The target is an excisionase-family DNA binding domain-containing protein from Actinobaculum suis.

Target sequence: MTDFTITATLDTDDPSDELIDTVLDGLAEYDPIFIGAPGGATVQIWLPAKNLTQALTTAIALLGPRVPMVGLSALPRTIADARAADTYIPPLLSTTEVARRLGISRQAVTQRLAAGTLPGRRAGNTWVVAEADIPAGRAGDDTGRRTQQGI

Starting minibinder: SLEEEIERALQKKVVEAFQNLLVKMVRDGTKGAKEEIEKLQKAARAVNMEPEIIKKLTKIAEEFIEIVENKPEKEIKKALKKFTREMAKLL

Modelled complex:
Amino acid sequence: MTDFTITATLDTDDPSDELIDTVLDGLAEYDPIFIGAPGGATVQIWLPAKNLTQALTTAIALLGPRVPMVGLSALPRTIADARAADTYIPPLLSTTEVARRLGISRQAVTQRLAAGTLPGRRAGNTWVVAEADIPAGRAGDDTGRRTQQGI
Amino acid sequence: SLEEEIERALQKKVVEAFQNLLVKMVRDGTKGAKEEIEKLQKAARAVNMEPEIIKKLTKIAEEFIEIVENKPEKEIKKALKKFTREMAKLL
């Protein structure tokens, strides 16, 4: 038996309180939650199953009578949790923000990224820069120590 | 432009990370949630999210901490749907 995370996408982004109450009460043993999303709200439940086919069949039987779903997925819970952790974004900057912080043009930022003098990563046809890789600016160095500029 | 599209996509990922924080509070409780809010605020600024949107996301997450700590499970789960929907609409 493996725990599966079941995600059903609904045909609405705003399910009624009556529908929510029905699911929360009727499926309480499966730890149901609702998540708002732009493409439609989702319902998430956890259920044990022998395999993917059993997980999907059980999910259809549990959710089909209760929610107007337009999509359904099942993943082993460990995989679903790992993917949720992968959506966490570390502090990242666009070339626009890097340019603003360094006081240079976006073109100059792109040139430094291409040359490797500024650390960054290509994501398709654009650049992403970690905030930690941006040199400290003068604003960050001026903590009341004007004479240390000569030191 | 493509850079503006990538920036919007990164901003959407930050909103999703805020939503995932609310889900984690329901599953695991609120321990460490304030520190995670601070990390997400930094990420939001790094992707040029509007300061007013960052303030709204932060307020929603902080209110949700109070809900998880003080309300029964059914009320928490209803708030989760409401608050994650509210977050999704900010962009």
């Amino acid at each position: 038996m493996t725990d599966f995370t079941i995600t059903a996408t609904l045909d609405t982004d705003d399910p009624s309180d009556e529908l929510i109450d029905t699911v929360l009460d009727g499926l309480a043993e499966y730890d149901p939650i609702f998540i708002g999303a732009p493409g439609g709200a989702t319902v998430q439940i956890w259920l044990p199953a022998k395999n993917l086919t059993q997980a999907l069949t059980t999910a259809i039987a549990l959710l089909g009578p209760r929610v107007p779903m337009v999509g359904l997925s099942a993943l082993p819970r460990t995989i679903a949790d790992a993917r949720a952790a992968d959506t966490y974004i570390p502090p990242l900057l666009s070339t626009t923000e890097v340019a603003r912080r360094l006081g240079i043009s976006r073109q100059a930022v792109t040139q430094r990224l291409a040359a490797g003098t500024l650390p960054g990563r290509r994501a398709g046809n654009t650049w992403v820069v970690a905030e930690a890789d941006i040199p400290a600016g003068r604003a960050g160095d001026d903590t009341g120590r004007r004479t240390q500029q000569g030191i | 432009s493509l850079e503006e599209e990538i920036e919007r996509a990164l901003q959407k990922k930050v909103v999703e990370a805020f939503q995932n924080l609310l889900v984690k509070m329901v599953r695991d409780g609120t321990k460490g949630a304030k520190e995670e809010i601070e990390k997400l605020q930094k990420a939001a600024r790094a992707v040029n999210m509007e300061p007013e949107i960052i303030k709204k996301l932060t307020k929603i997450a902080e209110e949700f901490i109070e809900i998880v700590e003080n309300k029964p499970e059914k009320e928490i789960k209803k708030a989760l749907k409401k608050f994650t929907r509210e977050m999704a609409k900010l962009l």

All structures and changes in binding described here are predictions, not measurements.

The first variant, p.Glu7Gly/p.Leu10Trp/p.Arg27Tyr, lowers predicted affinity sharply. In binder helix 1, Arg27 hydrogen-bonds to target Gln44 and lies against Trp46. Tyrosine loses both and meets target Arg77 as the binder shifts. Trp10 reaches target Leu92 and Gly7 grazes the surface, but the starting design remains the incumbent.

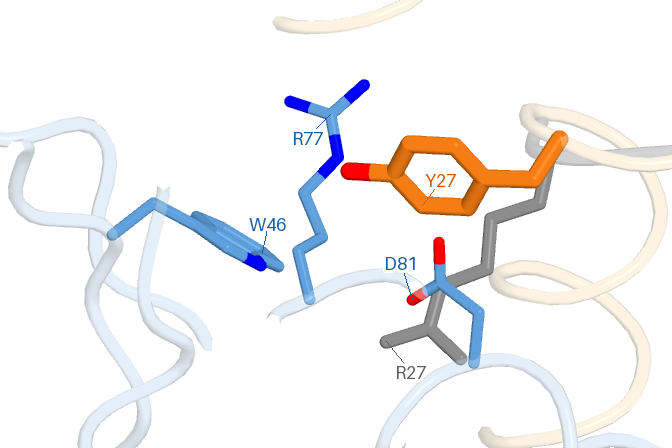
Position 27 in p.Arg27Tyr near target Trp46, Arg77 and Asp81, with the old binder overlaid on the new pose (old side chain gray, new orange, target blue). These views use one predicted model apiece and draw its polar contacts as dashes; the text counts only contacts that most of the models share.

With p.Asn20His/p.Lys77Val/p.Ala88Phe, predicted affinity also falls steeply. Val77, in binder helix 4, keeps lysine's packing on target Leu24 and Ile33 and adds Phe34, but drops the hydrogen bond to the Pro32 backbone. His20 touches target Thr87, while Phe88 keeps Pro38 and loses Ala37. The binder moves and helix 4 sheds other polar contacts, which may outweigh the new packing.

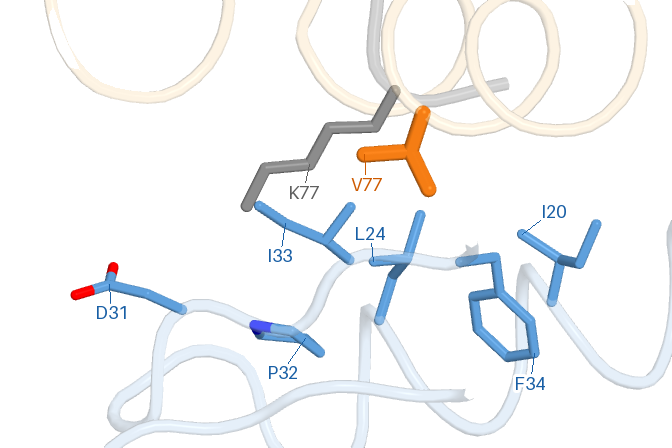
The p.Lys77Val site with target Leu24, Pro32, Ile33 and Phe34.

A large fall in predicted affinity follows p.Glu7Asp/p.Arg27Tyr/p.Ala46Glu. Tyr27 again gives up target Gln44 and Trp46 in a shifted pose, and position 7 still has no steady partner. In binder helix 2, Glu46 loses alanine's contact with target Pro91, perhaps because a charge suits this nonpolar spot poorly.

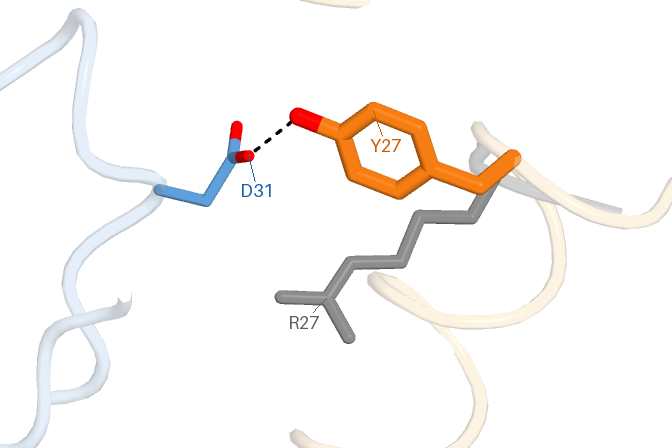
The p.Arg27Tyr site beside target Asp31, with the old binder overlaid on the new pose.

For p.Glu3Asp/p.Gln19Leu/p.Val26Leu, predicted affinity drops far below the incumbent's. Binder Leu19 packs against target Ile35 but cannot supply glutamine's side-chain hydrogen bond to the Gly36 backbone. Leu26 meets the charged target Asp31, and position 3 stays unengaged. The pose changes, and binder Arg27 loses target Gln44 and approaches the like-charged Arg77.

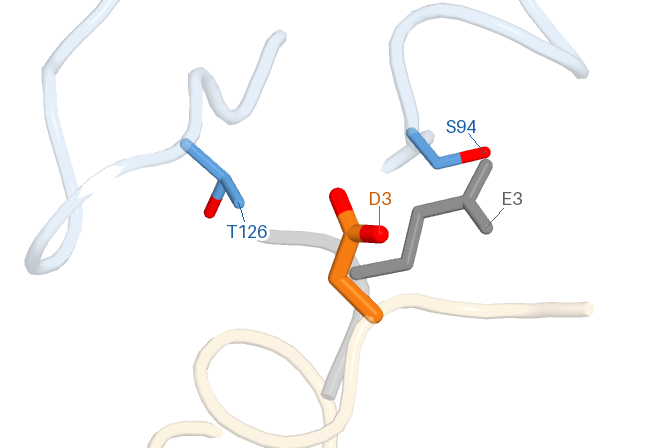
The p.Glu3Asp site near target Ser94 and Thr126, with the old binder overlaid on the new pose.

Predicted affinity rises with p.Asn20Tyr/p.Ala46Ile/p.Lys81Phe, which becomes the incumbent. Binder Lys81 paired with target Asp14 and lay against Ile20 and Phe34. Phenylalanine sacrifices the salt bridge but extends the packing to Pro15, Ile35, Gly36 and Ala41. As the binder resettles, Ile46 leaves target Pro91 for Leu92, Leu93, Ser94 and Val128, Tyr20 rests on Ala84, and Glu3 engages Arg122 and Gly124. Burying more nonpolar surface probably helps, though no single mutation can take the credit.

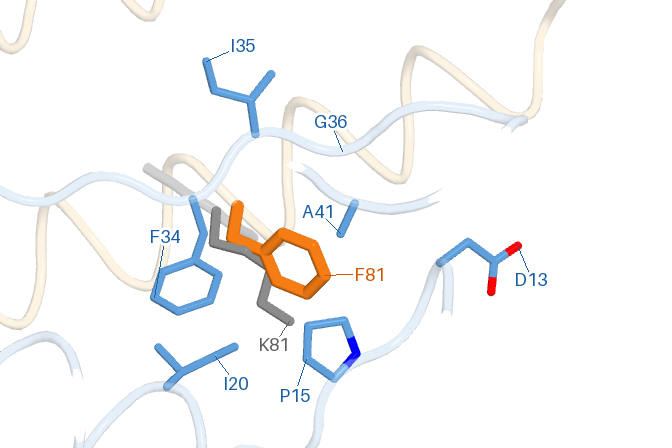
The p.Lys81Phe site among target Pro15, Ile20, Phe34, Ile35, Gly36 and Ala41.

The variant p.Ala17Val/p.Val23Gly/p.Phe81Val sends predicted affinity down sharply. Of the ring's target partners, Val81 retains only Ile20 and Phe34. Gly23 loses target Ile35 and, being flexible, may also loosen helix 1. Val17 gains packing on target Tyr88, apparently too little to compensate.

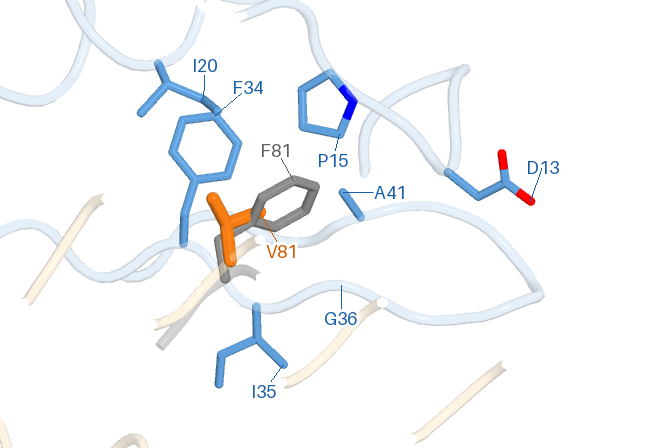
The p.Phe81Val site with target Pro15, Ile20, Phe34 and Ile35.

Under p.Lys74Glu/p.Lys77Gln/p.Phe81Leu, predicted affinity falls. Binder Lys74 formed salt bridges with target Asp21 and Asp25, whereas glutamate puts a like charge beside Asp25. Gln77 keeps the hydrogen bond to the target's Pro32 backbone and adds one to Phe34, but Leu81 covers only Pro15 and Ile35. Both repulsion and reduced packing are plausible costs.

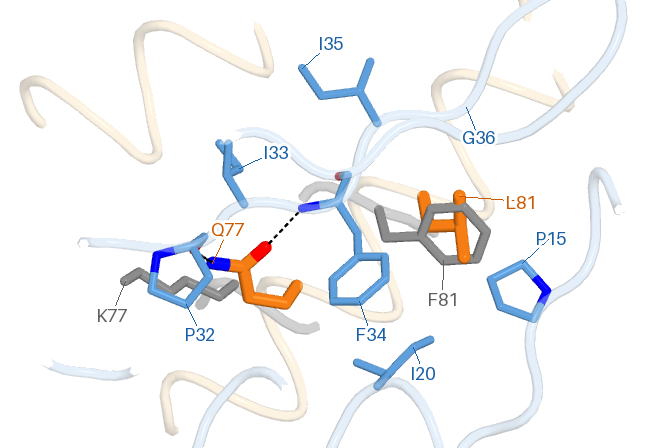
The p.Phe81Leu and p.Lys77Gln sites with target Pro15, Pro32, Ile33, Phe34 and Ile35.

Combining p.Lys78Glu/p.Leu80Met/p.Phe81Tyr likewise lowers predicted affinity. Tyr81 preserves the ring's contacts except target Ala41, and Met80 lies on target Ile33 as leucine did. The clearest change is at binder position 78, where a salt bridge to target Asp21 becomes a meeting of negative charges, although tyrosine's hydroxyl may also carry a cost.

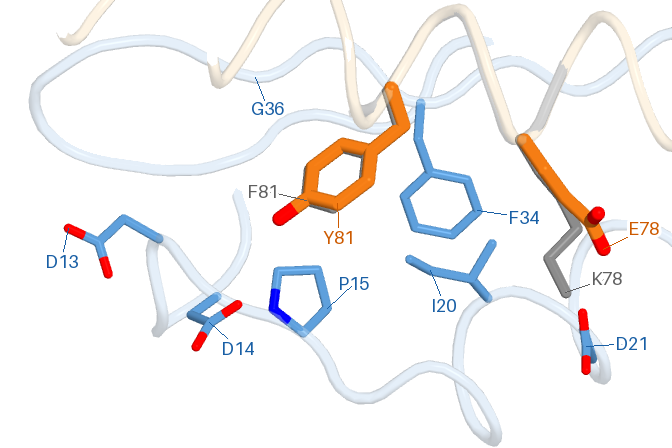
The p.Phe81Tyr and p.Lys78Glu sites with target Pro15, Ile20, Asp21 and Phe34.

With p.Ala17Ser/p.Arg27His/p.Ile76Val, predicted affinity rises, and these mutations are carried forward. Binder Ala17 only brushed the target, while serine packs against Tyr88 and hydrogen-bonds to the Ile89 backbone. Binder Tyr20 and Leu40 also close on target Tyr88. His27 keeps target Trp46 but surrenders arginine's contacts with Asp31, Ile33 and Gln44, and position 76 has no steady target contact. The closer fit around Tyr88 may explain the gain.

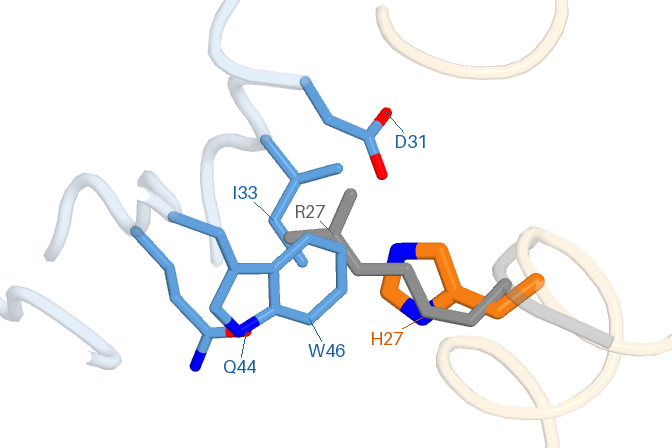
The p.Arg27His site with target Asp31, Ile33, Gln44 and Trp46.

A fall in predicted affinity accompanies p.Ile6Tyr/p.Lys13His/p.Phe81Ala. In helix 1, Tyr6 adds target Arg121 to its contact with Ala123, and His13 trades lysine's hydrogen bond to the target's Asp86 backbone for one to Ile89. Ala81, however, touches only target Phe34, and the vacated hydrophobic patch is a likely cause.

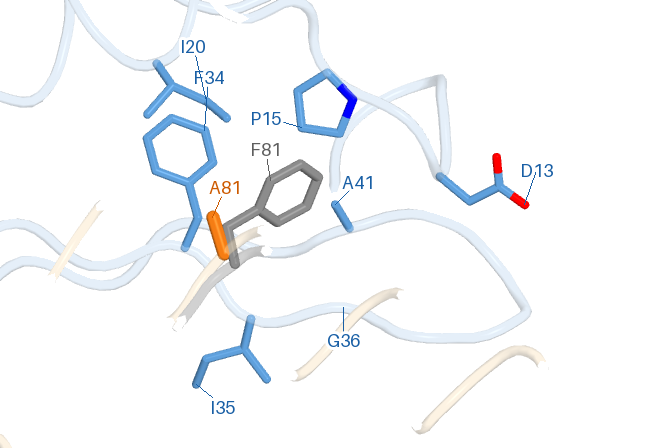
The p.Phe81Ala site with target Pro15, Ile20, Phe34, Ile35 and Ala41.

Predicted affinity declines with p.Glu36Ser/p.Ile46Tyr/p.Lys78Arg. Binder Arg78 preserves the salt bridge to target Asp21, but the shorter Ser36 loses glutamate's hydrogen bond to Tyr88. Tyr46 keeps target Leu92 and Val128 while exchanging Leu93 for Ile89 and Arg121. The binder shifts and its Glu3 lets go of the target, so the ring's extra reach may come at a price elsewhere.

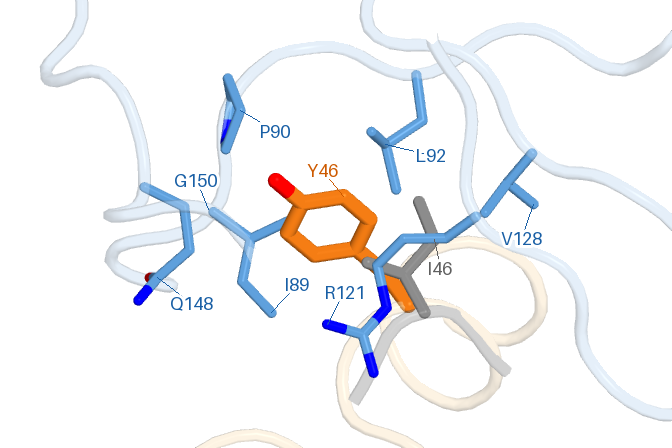
The p.Ile46Tyr site with target Ile89, Leu92, Arg121 and Val128, with the old binder overlaid on the new pose.

The combination p.His27Arg/p.Ile46Ala/p.Leu91Val lowers predicted affinity, even though binder Arg27 recovers its hydrogen bonds to target Asp31 and Gln44. Ala46 still touches target Leu92 and Leu93 but no longer reaches Val128, and the binder's terminal Val91 loses target Pro38. Nearby, binder Lys42 parts from target Glu97. The lost contacts seem to outweigh the restored ones.

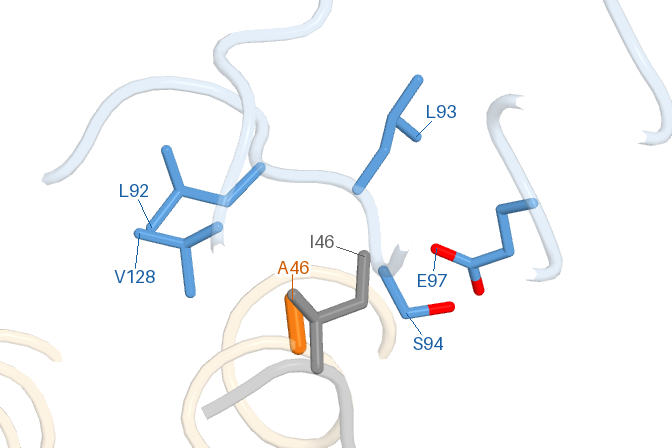
The p.Ile46Ala site with target Leu92, Leu93 and Val128.

For p.Lys13Ala/p.Tyr20Asn/p.Ile46Ala, predicted affinity again falls. Binder Ala13 keeps target Ile89 but loses lysine's hydrogen bonds to the Asp86 and Thr87 backbone. Asn20 hydrogen-bonds to target Ala84 and Thr87, yet lacks the ring that covered Ala85 and Tyr88. Ala46 only skims target Leu92 and Leu93, so each smaller side chain may contribute.

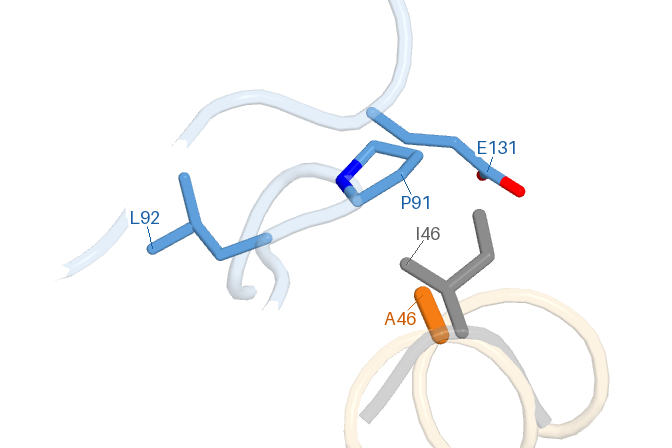
The p.Ile46Ala site near target Pro91 and Leu92, with the old binder overlaid on the new pose.

Although all its residues stay hydrophobic, p.Leu40Val/p.Ile46Phe/p.Phe81Leu cuts predicted affinity sharply. Binder Val40 nearly loses target Tyr88, while Phe46 keeps isoleucine's partners and adds Ser94. The pose changes, and Leu81 leaves its patch altogether for target Leu24, Ala28 and Pro32. Shape appears to matter as well as hydrophobicity.

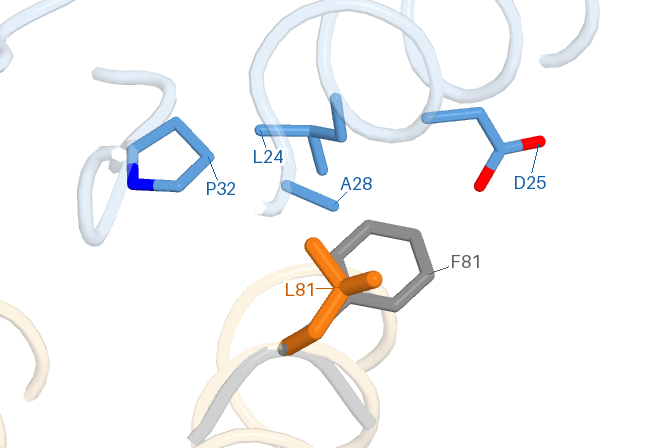
The p.Phe81Leu site with target Leu24, Ala28 and Pro32, with the old binder overlaid on the new pose.

Predicted affinity drops steeply with p.Lys42Trp/p.Phe81Thr/p.Thr84Tyr. Binder Trp42 replaces a salt bridge to target Glu97 with a hydrogen bond to the Leu92 backbone. Thr81 hydrogen-bonds to the target's Phe34 backbone but packs only against Ile20 and Phe34. Tyr84 stays on target Ile35 but loses threonine's bond to Gly36, as does binder Gln19, which suggests a looser hold on this stretch.

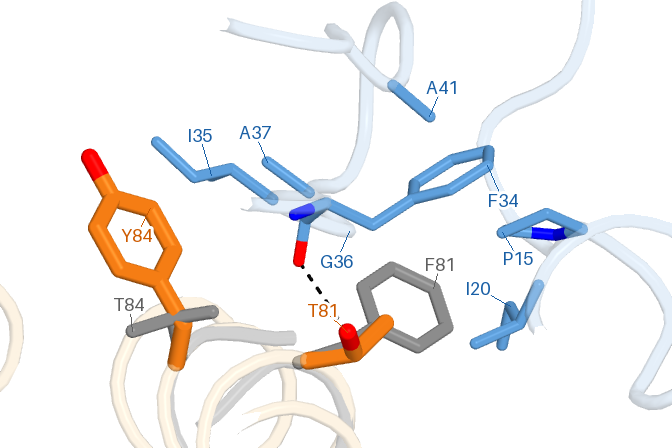
The p.Phe81Thr and p.Thr84Tyr sites with target Ile20, Phe34, Ile35 and Gly36.

The best design overall is p.Ala17Ser/p.Asn20Tyr/p.Arg27His/p.Ala46Ile/p.Ile76Val/p.Lys81Phe, with a confidently modelled interface and predicted affinity far above that of the start.

Final minibinder: SLEEEIERALQKKVVESFQYLLVKMVHDGTKGAKEEIEKLQKAARIVNMEPEIIKKLTKIAEEFIEIVENKPEKEVKKALFKFTREMAKLL

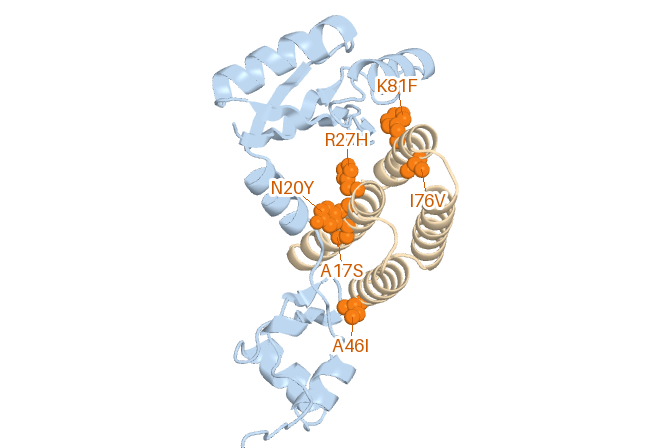
The final complex, with the target pale blue, the binder pale orange and side chains that differ from the start as orange spheres.

Because mutations always come in groups, the preferences at each position are inferences. The predictions favor two hydrophobic anchors on the binder: Phe81 in the patch around target Pro15, Ile20 and Phe34, and Ile46 against target Leu92, Leu93 and Val128. Every variant that replaces either one fares worse. Around target Tyr88, they favor an aromatic residue at binder position 20, a small hydrogen-bonding one at 17, and retention of Glu36 and Leu40. At 27, they favor histidine against target Trp46 and disfavor tyrosine.

The predictions also favor positive charges at binder positions 74 and 78, facing target Asp21 and Asp25, and at 42, facing Glu97. Binder Lys13, Gln19 and Thr84 appear worth keeping for their hydrogen bonds to the target backbone. The changes they suggest avoiding are acidic residues at 74 or 78, smaller side chains at the anchors, and added bulk that comes with a displaced binder.